# Reading a Binding Site: A Small Binder Against a DUF1579 Family Protein

Start with a tryptophan. It sits on a strand of the target, in a patch it shares with a tyrosine and a loop histidine, and it offers a broad, flat, mostly nonpolar surface. What should a binder place against it? That question ran through the whole campaign.

The target was a DUF1579 family protein from Burkholderiales, and the binder was a minibinder of 84 residues. Every structure and every outcome here came from computation; nothing was measured at the bench.

Target sequence: MKLTDLHARLLGAWQGEKRLWMEGEGGPVFASASRLVVTPVAKGSFLSFAYSWAFDGKAQEGQLIVGNDNEAGTASAAWGDSFHMNARLMVCEGGVEAPGIVSLTGHYAAPPGPDWGWRITLDLPTPDGLRIVMHNIEPSGTAHLAVQADFARAPSA

Starting binder: MARYRARVEFRDADGQLVEVTAEVDEDELRRGVIVEALLRDGDEEEEARVYLRLTDTGLRARVFTNDGQPLPPISADLSPVDDE

This is the structural model for those sequences.
Amino acid sequence: MKLTDLHARLLGAWQGEKRLWMEGEGGPVFASASRLVVTPVAKGSFLSFAYSWAFDGKAQEGQLIVGNDNEAGTASAAWGDSFHMNARLMVCEGGVEAPGIVSLTGHYAAPPGPDWGWRITLDLPTPDGLRIVMHNIEPSGTAHLAVQADFARAPSA
Amino acid sequence: MARYRARVEFRDADGQLVEVTAEVDEDELRRGVIVEALLRDGDEEEEARVYLRLTDTGLRARVFTNDGQPLPPISADLSPVDDE
């Protein structure tokens, strides 16, 4: 399923819970309420994912902008977040991995060593559910669960 | 409640060795906390965000940079802060 085929299912307001692992699976989980709004931007060429969350009682926000190439079956994104990418956008590339699953991977500097990877997965497990998962990827390729946000559709305003 | 001084050493984006410090309550350390840590050499306005969690086997730490995700520092340690 191409990303464009998912646009109607993604649009609108969502609410749920964002879970953060600072130390990977097996470490503590930091959970907070999260709201997400998905809107078309640039005349529908892209989707904007604007979301809120919190850590230790301090409000946080993030933005993901996603586009796709229907011919190539690929997708790209730019991501920023007040907690993570708060001075530099992460540019990600990817596409549809399976029906209802879009995977986007970017990289970030980790001096003095090689760049690390960061994978963002958009998952539509049910008609009314949206999941965003993120993995922190070592230069060796080992992936560590970092974020899982689970959303249901929000009531209409 | 016991307080600790955390010292965290890491390399910045230019490869320079940087040391930052913060004072933290034990309860916060046990839960996991992000604090604004100050440069060690005085009353500098510059600071780094650091994540700290005290476990039974030691101190876990991550340093936030503006260019990426929080990463392990070169070193991190705690010392008690006297109440006097």
């Amino acid at each position: 399923m191409k990303l464009t085929d998912l646009h109607a299912r993604l649009l609108g307001a969502w609410q749920g819970e964002k879970r953060l692992w600072m130390e990977g699976e097996g470490g503590p989980v930091f959970a907070s309420a999260s709201r997400l709004v998905v809107t078309p931007v640039a005349k529908g060429s892209f989707l904007s994912f604007a979301y809120s969350w919190a850590f230790d009682g301090k409000a946080q926000e993030g933005q993901l902008i996603v586009g796709n190439d229907n011919e190539a079956g690929t997708a790209s994104a730019a991501w920023g977040d007040s907690f993570h990418m708060n001075a530099r956008l992460m540019v990600c590339e990817g596409g549809v991995e399976a029906p209802g699953i879009v995977s986007l991977t970017g990289h970030y500097a980790a001096p003095p060593g090689p760049d690390w990877g960061w994978r963002i997965t958009l998952d539509l497990p049910t008609p009314d559910g949206l999941r965003i998962v993120m993995h922190n990827i070592e230069p060796s390729g080992t992936a560590h669960l970092a974020v899982q946000a689970d959303f249901a559709r929000a009531p209409s305003a | 409640m016991a307080r600790y001084r955390a010292r965290v050493e890491f390399r910045d984006a230019d490869g320079q060795l940087v040391e930052v410090t913060a004072e933290v309550d034990e309860d916060e350390l046990r839960r996991g906390v992000i604090v604004e840590a100050l440069l060690r050499d005085g009353d500098e306005e510059e600071e780094a965000r650091v994540y700290l969690r005290l476990t039974d086997t030691g101190l876990r730490a991550r340093v936030f940079t503006n260019d990426g995700q929080p990463l392990p520092p070169i070193s991190a340690d705690l010392s008690p802060v006297d109440d006097e």

That tryptophan was the target's Trp118, with Tyr108 and His84 beside it. In the starting model, the binder's Gln69, on its last strand, touched all three and hydrogen-bonded to His84. Next to it, the binder's Leu71 lay against the target's Ala110 and Trp116, and its Pro70 met Met22. Further along, the binder's Arg53, Arg60 and Tyr51 gathered around the target's Glu23, while its Ile34 sat against Phe55 and Phe83. Each round tried one or two swaps on the running best.

## Phe55 and the Glu23 corner

Round one was Ile34Phe, on the binder's third strand. After this swap, the binder was predicted to bind far more loosely. Isoleucine had rested on the target's Phe55 and Phe83; with phenylalanine, the model settled on no reliable placement. The larger ring may not have fitted this version of the binder. The start remained the running best.

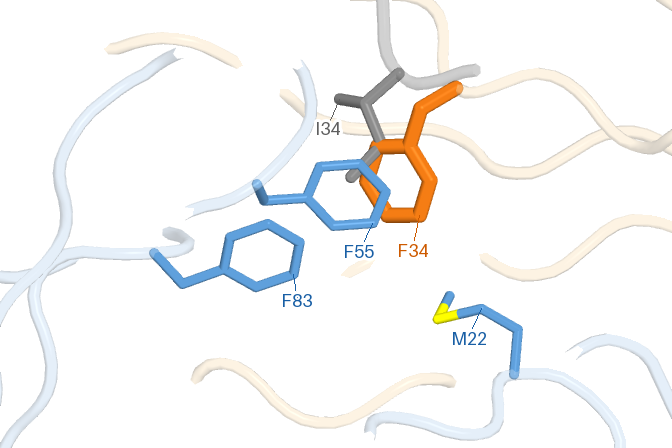
Close-up of Ile34Phe, with the old side chain gray, the new one orange, and the target's Met22, Phe55 and Phe83 blue. These views use one predicted model apiece and draw its polar contacts as dashes; the discussion ignores those that don't recur across predictions.

Round two paired Arg49Ile + Tyr51Phe on the fourth strand. Under these swaps, binding to the target was predicted to be far worse. Arg49 had hydrogen-bonded to the backbone of the target's Phe83, and Tyr51 had bonded to Glu23 while touching Met22 and Phe30. Both replacements gave up polar groups, a plausible cost, but the pair can't be separated, and the modelled complex was unreliable. Neither swap was kept.

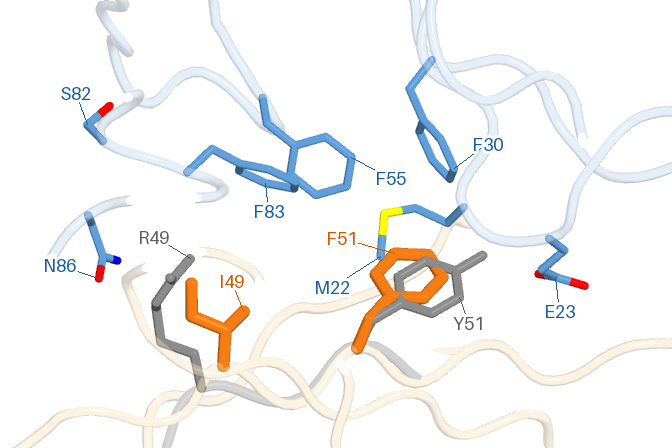
Arg49Ile + Tyr51Phe laid onto the earlier design's pose, near the target's Met22, Glu23, Phe30, Phe55 and Phe83.

Round three was Tyr51Met + Arg60Asp. With both in place, the binder appeared, in the predictions, to bind the target far less tightly. Arg60, on the fifth strand, had formed a salt bridge with the target's Glu23. Aspartate would put negative charge near negative charge, probably unfavorable. Tyr51 changed too, though, so the blame stays shared, and again no dependable pose emerged. The start stood.

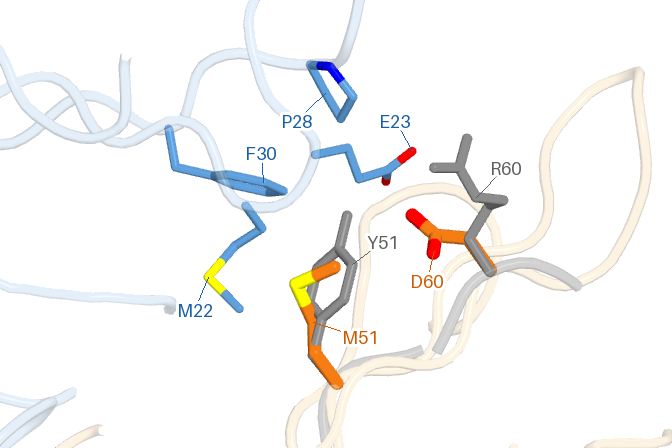
Tyr51Met + Arg60Asp laid onto the earlier design's pose, near the target's Met22, Glu23, Pro28 and Phe30.

## The aromatic patch around Trp118

Consider Arg53Tyr + Gln69Asp, which tended to worsen predicted binding severely. Arg53 had paired with the target's Glu23 and touched Pro28; Gln69 had faced His84, Tyr108 and Trp118. A charged aspartate probably suits that largely aromatic patch poorly, but this round didn't isolate it from the change at 53. The model found no convincing arrangement, and the start carried on.

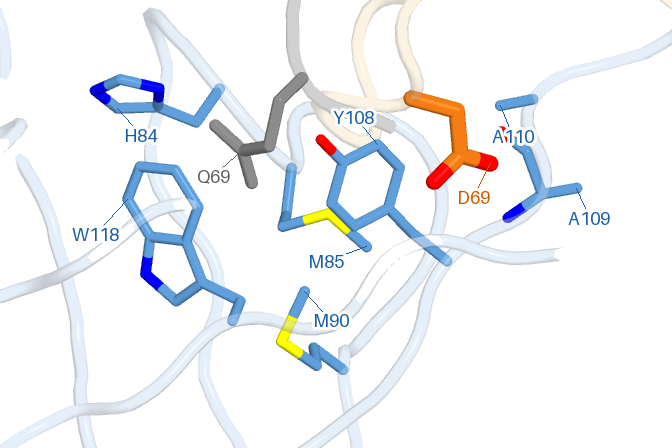
Gln69Asp laid onto the earlier design's pose, near the target's His84, Tyr108 and Trp118.

Round five combined Arg11Tyr + Gln69Phe. Introducing them into the binder raised its predicted affinity for the target. Phe69 kept contact with His84, Tyr108 and Trp118 and added Trp79, Met85 and Met90. The backbone of the binder's Gly68 also gained a hydrogen bond to His84. On the first strand, Tyr11 still touched Pro112, as arginine had. An aromatic ring likely suits this patch, although the two swaps arrived together. Both were carried forward.

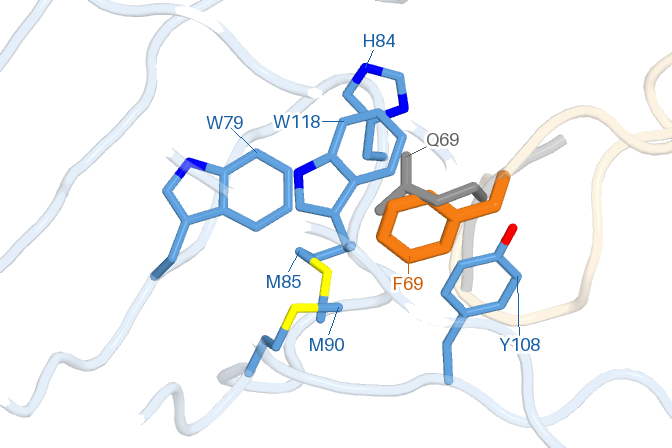
Close-up of Gln69Phe with the target's Trp79, His84, Met85, Met90, Tyr108 and Trp118.

## The Trp116 edge

Round six was Thr65Leu, on the fifth strand. After it, the binder was predicted to bind about as before. Threonine had touched the target's Tyr108; leucine made only slight contact with Pro111, and the binder's Leu71 lost its own contact with Tyr108. Why those losses cost so little, the contacts don't say. With no clear gain, Thr65 stayed.

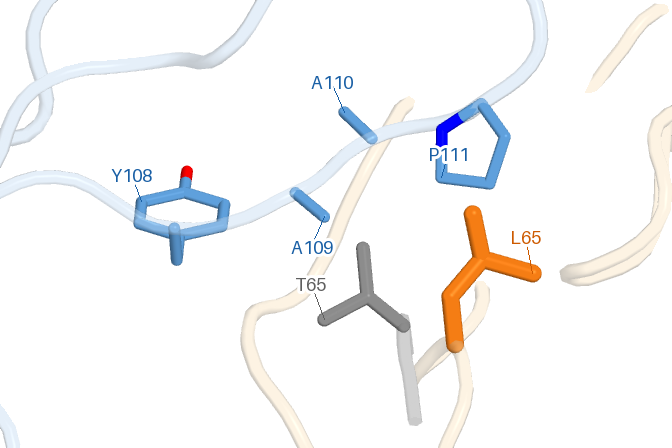
Close-up of Thr65Leu with the target's Tyr108, Ala109, Ala110 and Pro111.

Round seven was Tyr11Arg + Leu71Asn. Under this pair, binding was predicted to be worse. Leu71 had lain against the target's Tyr108, Ala110 and Trp116; asparagine kept only a marginal contact with Ala110. Arg11 exchanged Pro112 for a faint touch on Pro111, and the bond from Gly68's backbone to His84 disappeared. A polar side chain is probably a poor match for Trp116, but position 11 changed as well. The round five design remained the running best.

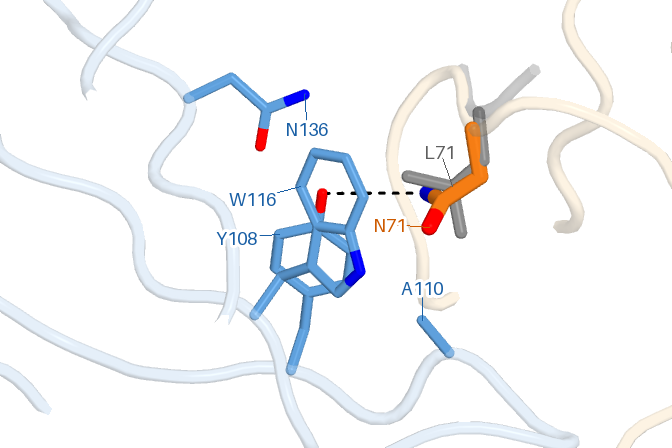
Close-up of Leu71Asn with the target's Tyr108, Ala110, Trp116 and Asn136.

## From Asp56 to Pro28

Round eight was Val33Thr, on the third strand. With it, the binder appeared, by prediction, to bind the target more tightly. Valine had made no lasting contact; threonine formed a hydrogen bond to the target's Asp56. Tyr51 also reached Phe55, and the backbone of the binder's Asn66 bonded to Arg88. Giving a charged residue a polar partner is a likely part of the gain. Thr33 was carried forward.

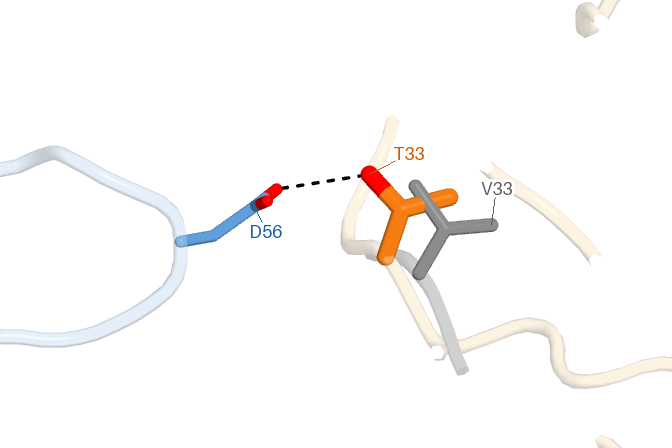
Close-up of Val33Thr with the target's Asp56.

Consider Arg53Gln + Leu71Tyr, which tended to worsen predicted binding badly. Arg53 had held its salt bridge with the target's Glu23 and its contact with Pro28, while Leu71 had rested on Trp116. Neither new side chain could be placed with any confidence. The extra size of tyrosine may not have suited position 71, but the round can't tell us which swap did the damage. The running best was unchanged.

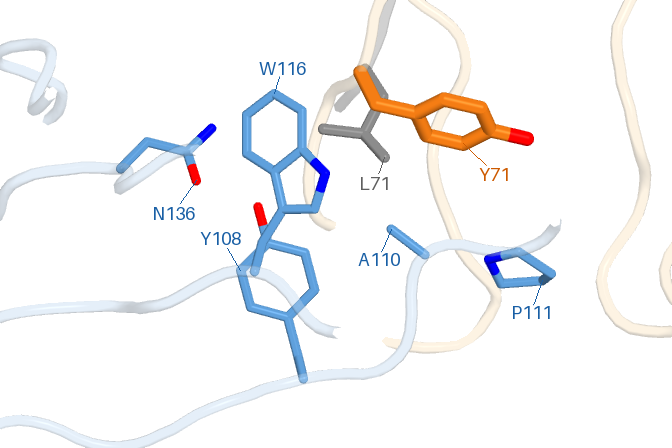
Close-up of Leu71Tyr with the target's Tyr108, Ala110, Pro111, Trp116 and Asn136.

Round ten brought Ile34Phe back, now on the improved binder. Introducing it kept the predicted affinity about the same. This time the ring had a settled position against the target's Met22, Phe30 and Phe55, giving up Phe83. Elsewhere the ledger was mixed: Arg49 lost its bond to Phe83's backbone and Tyr51 its contact with Phe55, while the backbones of Asp67 and Pro70 gained bonds to His84 and Asn136. Those exchanges may have roughly cancelled. Ile34 stayed.

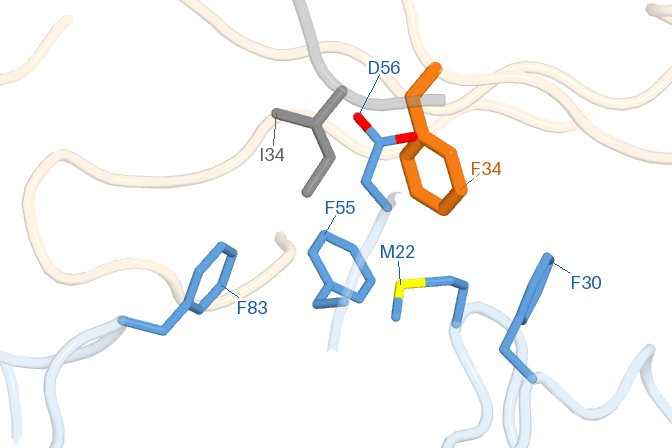
Close-up of Ile34Phe with the target's Met22, Phe30, Phe55, Asp56 and Phe83.

Round eleven was Arg53His, on the fourth strand. After this swap, the binder was predicted to bind more tightly. The salt bridge with the target's Glu23 gave way to a hydrogen bond, and histidine lay against both Glu23 and Pro28. Nearby, Ile34 moved its contact from Phe83 to Phe30, and Arg49 now touched Phe83 with its side chain instead of bonding to its backbone. Histidine's mix of polarity and aromaticity may suit this pair, but the contacts alone don't show why it was favored over arginine. His53 was carried forward.

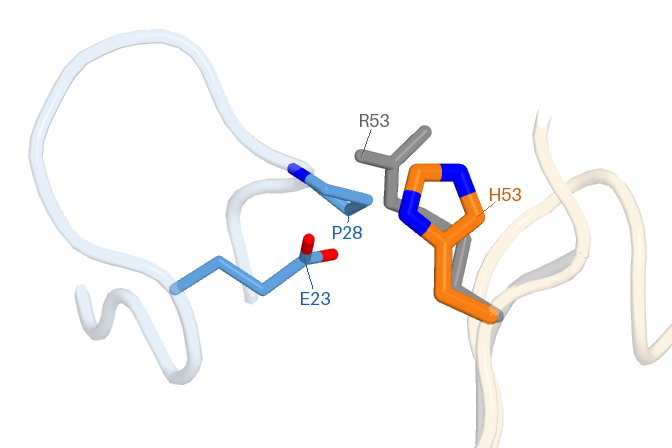
Close-up of Arg53His, with the old binder laid onto the new pose, beside the target's Glu23 and Pro28.

## Around Met22

Round twelve was Pro70Ser, on the last strand. Under it, binding was predicted to be far worse. Proline had touched the target's Met22; serine replaced that with a hydrogen bond to Met22's backbone. The bond from the binder's own backbone at 70 to Asn136 survived, but backbone bonds from Asn66 to Asn86 and from Asp67 to His84 did not. Losing the nonpolar contact with Met22 probably hurt. Pro70 stayed.

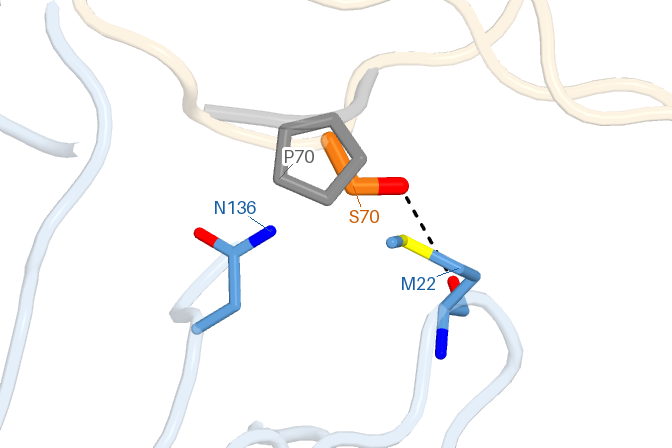
Close-up of Pro70Ser with the target's Met22 and Asn136.

Round thirteen was Arg62Asp + Phe64Leu, both on the fifth strand. With them, the binder appeared, by prediction, to bind the target far less tightly. Arg62 had hydrogen-bonded to Met22's backbone, and Phe64 had covered the target's Met22, Phe55 and Phe83. The pair removed a positive charge and an aromatic ring, either of which could plausibly matter, and left no trustworthy pose. Both original residues remained.

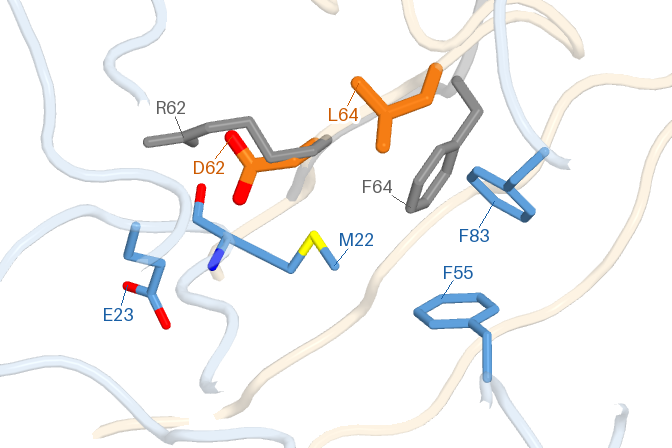
Arg62Asp + Phe64Leu laid onto the earlier design's pose, near the target's Met22, Glu23, Phe55 and Phe83.

## Trp118 and Phe55 revisited

Consider Phe69Leu, which tended to worsen predicted binding severely. Leucine still touched the target's Trp79, His84, Tyr108 and Trp118, but lost Met85 and Met90. It is smaller and has no aromatic ring, which likely left the patch less well filled. Because this swap stood alone, it supports phenylalanine at 69 more directly than round five could. Phe69 stayed.

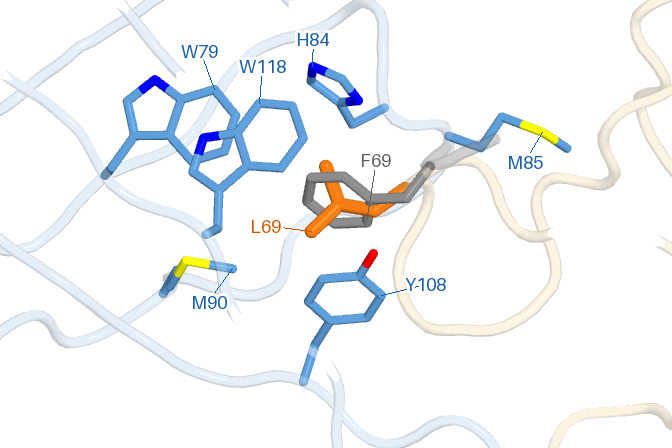
Close-up of Phe69Leu with the target's Trp79, His84, Met85, Met90, Tyr108 and Trp118.

Round fifteen was Ile34Phe once more, now in the binder carrying His53. Introducing it raised the predicted affinity for the target. Isoleucine had touched Phe30 and Phe55; phenylalanine kept both and added Met22 and Asp56. The larger aromatic side chain probably covered this nonpolar surface better. The same swap had fared differently in earlier versions, so its value seems to depend on its surroundings. Phe34 was carried forward.

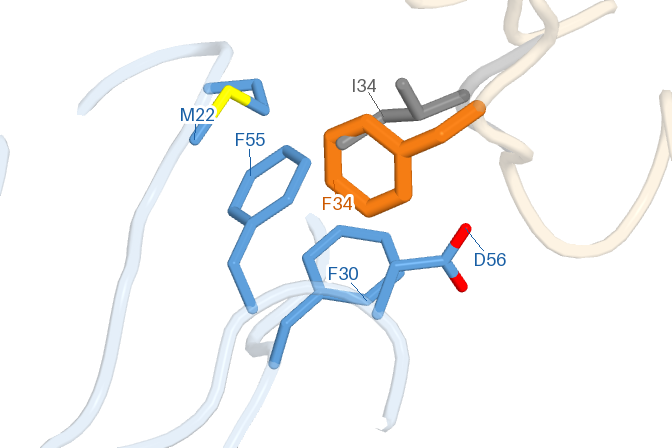
Close-up of Ile34Phe with the target's Met22, Phe30, Phe55 and Asp56.

## Met22 and the outer edge

Round sixteen was Pro70Val. After it, the binder was predicted to bind far more loosely. Valine is nonpolar too, yet it lost the contact with the target's Met22, while the backbone bond to Asn136 held. Asp67's backbone bond to His84 went as well. As with serine, the missing Met22 contact is a likely part of the cost. Pro70 stayed.

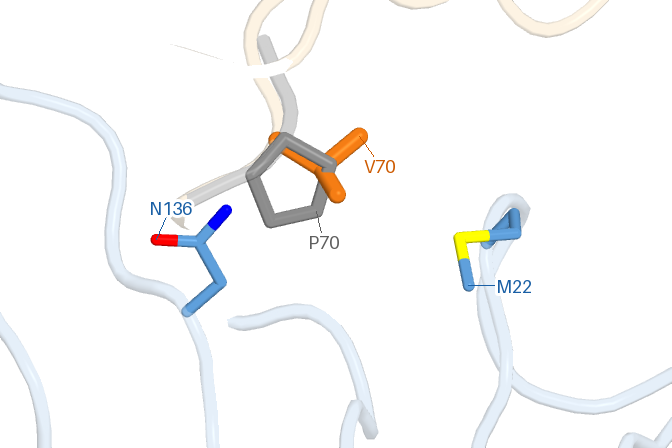
Close-up of Pro70Val with the target's Met22 and Asn136.

Round seventeen was Thr65Ile. Under this swap, binding was predicted to be far worse. Threonine had only grazed the target's Tyr108 and Ala109, and isoleucine made no lasting contact. Phe34 also lost Asp56, while Arg49 and Phe64 lost Phe55. Those changes fit a weaker predicted interface, but they don't explain how so small a swap had so large an effect. Thr65 stayed.

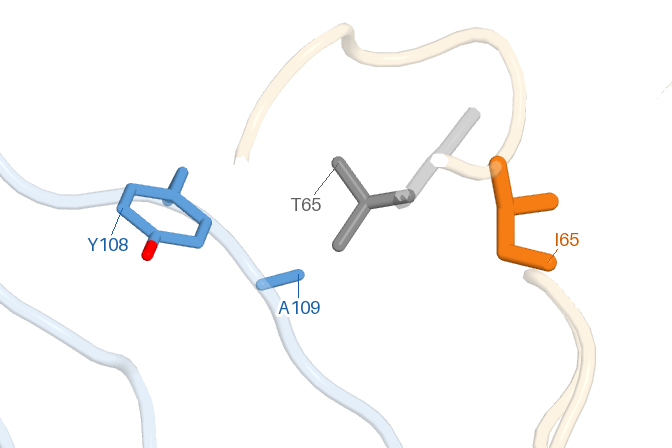
Close-up of Thr65Ile with the target's Tyr108 and Ala109.

Round eighteen was Leu71Ser. With it, the binder appeared, by prediction, to bind the target far less tightly. Leucine had rested on Tyr108 and Trp116; serine held on to neither. Its small, polar side chain likely offered too little to that aromatic surface. Leu71 stayed.

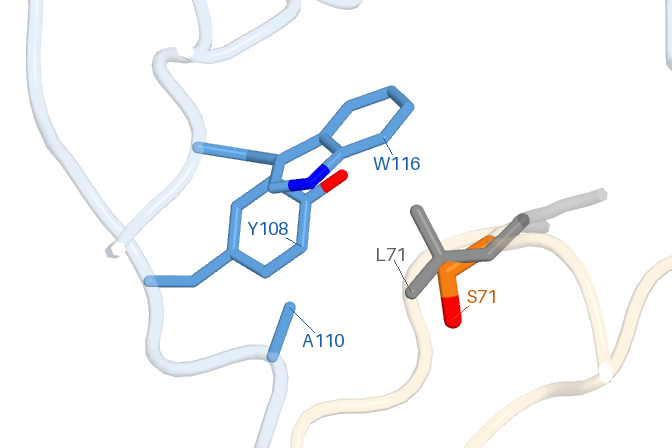
Close-up of Leu71Ser with the target's Tyr108, Ala110 and Trp116.

The overall best was therefore the round fifteen design, carrying Arg11Tyr, Val33Thr, Ile34Phe, Arg53His and Gln69Phe. It was predicted to bind far better than the start, with a confidently modelled interface.

Final binder: MARYRARVEFYDADGQLVEVTAEVDEDELRRGTFVEALLRDGDEEEEARVYLHLTDTGLRARVFTNDGFPLPPISADLSPVDDE

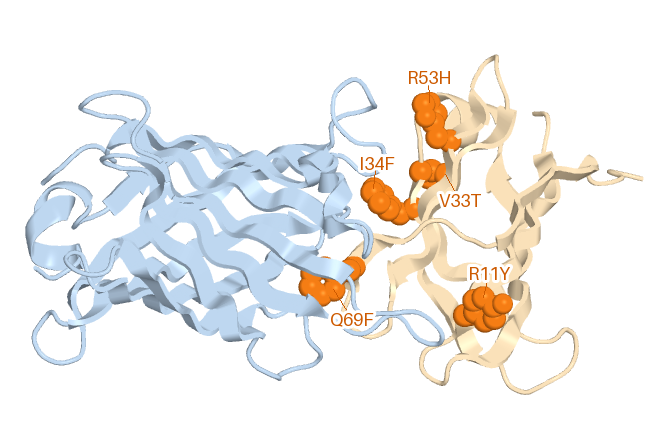
The whole final complex, with the target pale blue, the binder pale orange, and side chains that differ from the start as orange spheres.

## What this target wants from a binder

The predictions favor a broad nonpolar core with polar contacts around it. At 69, they favor phenylalanine against the target's Trp79, Met85, Met90, Tyr108 and Trp118; leucine fell short on its own, and aspartate failed alongside another swap. At 71, leucine suits Tyr108 and Trp116. Serine was clearly worse, while asparagine and tyrosine were tested only in pairs. At 70, proline is favored for its contact with Met22, which both serine and valine lost.

At 34, phenylalanine is favored against Met22, Phe30 and Phe55, but only in the later binder, so a swap that fails early may deserve another try. At 33, threonine gives Asp56 a polar partner. At 53, histidine is favored beside Glu23 and Pro28.

Other advice is softer. Keeping Tyr51 and Arg60 near Glu23, Arg49 near Phe83, and Arg62 and Phe64 around Met22 looks prudent, but their replacements were tried only in pairs. Tyr11 arrived with Phe69, so its own share is unknown. Thr65 is best left alone: leucine changed little in an earlier version, and isoleucine was much worse in a later one.

What the predictions say to avoid, then, is a small or polar side chain facing Trp116, anything that gives up proline's contact with Met22, and, more tentatively, negative charge beside Glu23 or within the Trp118 patch.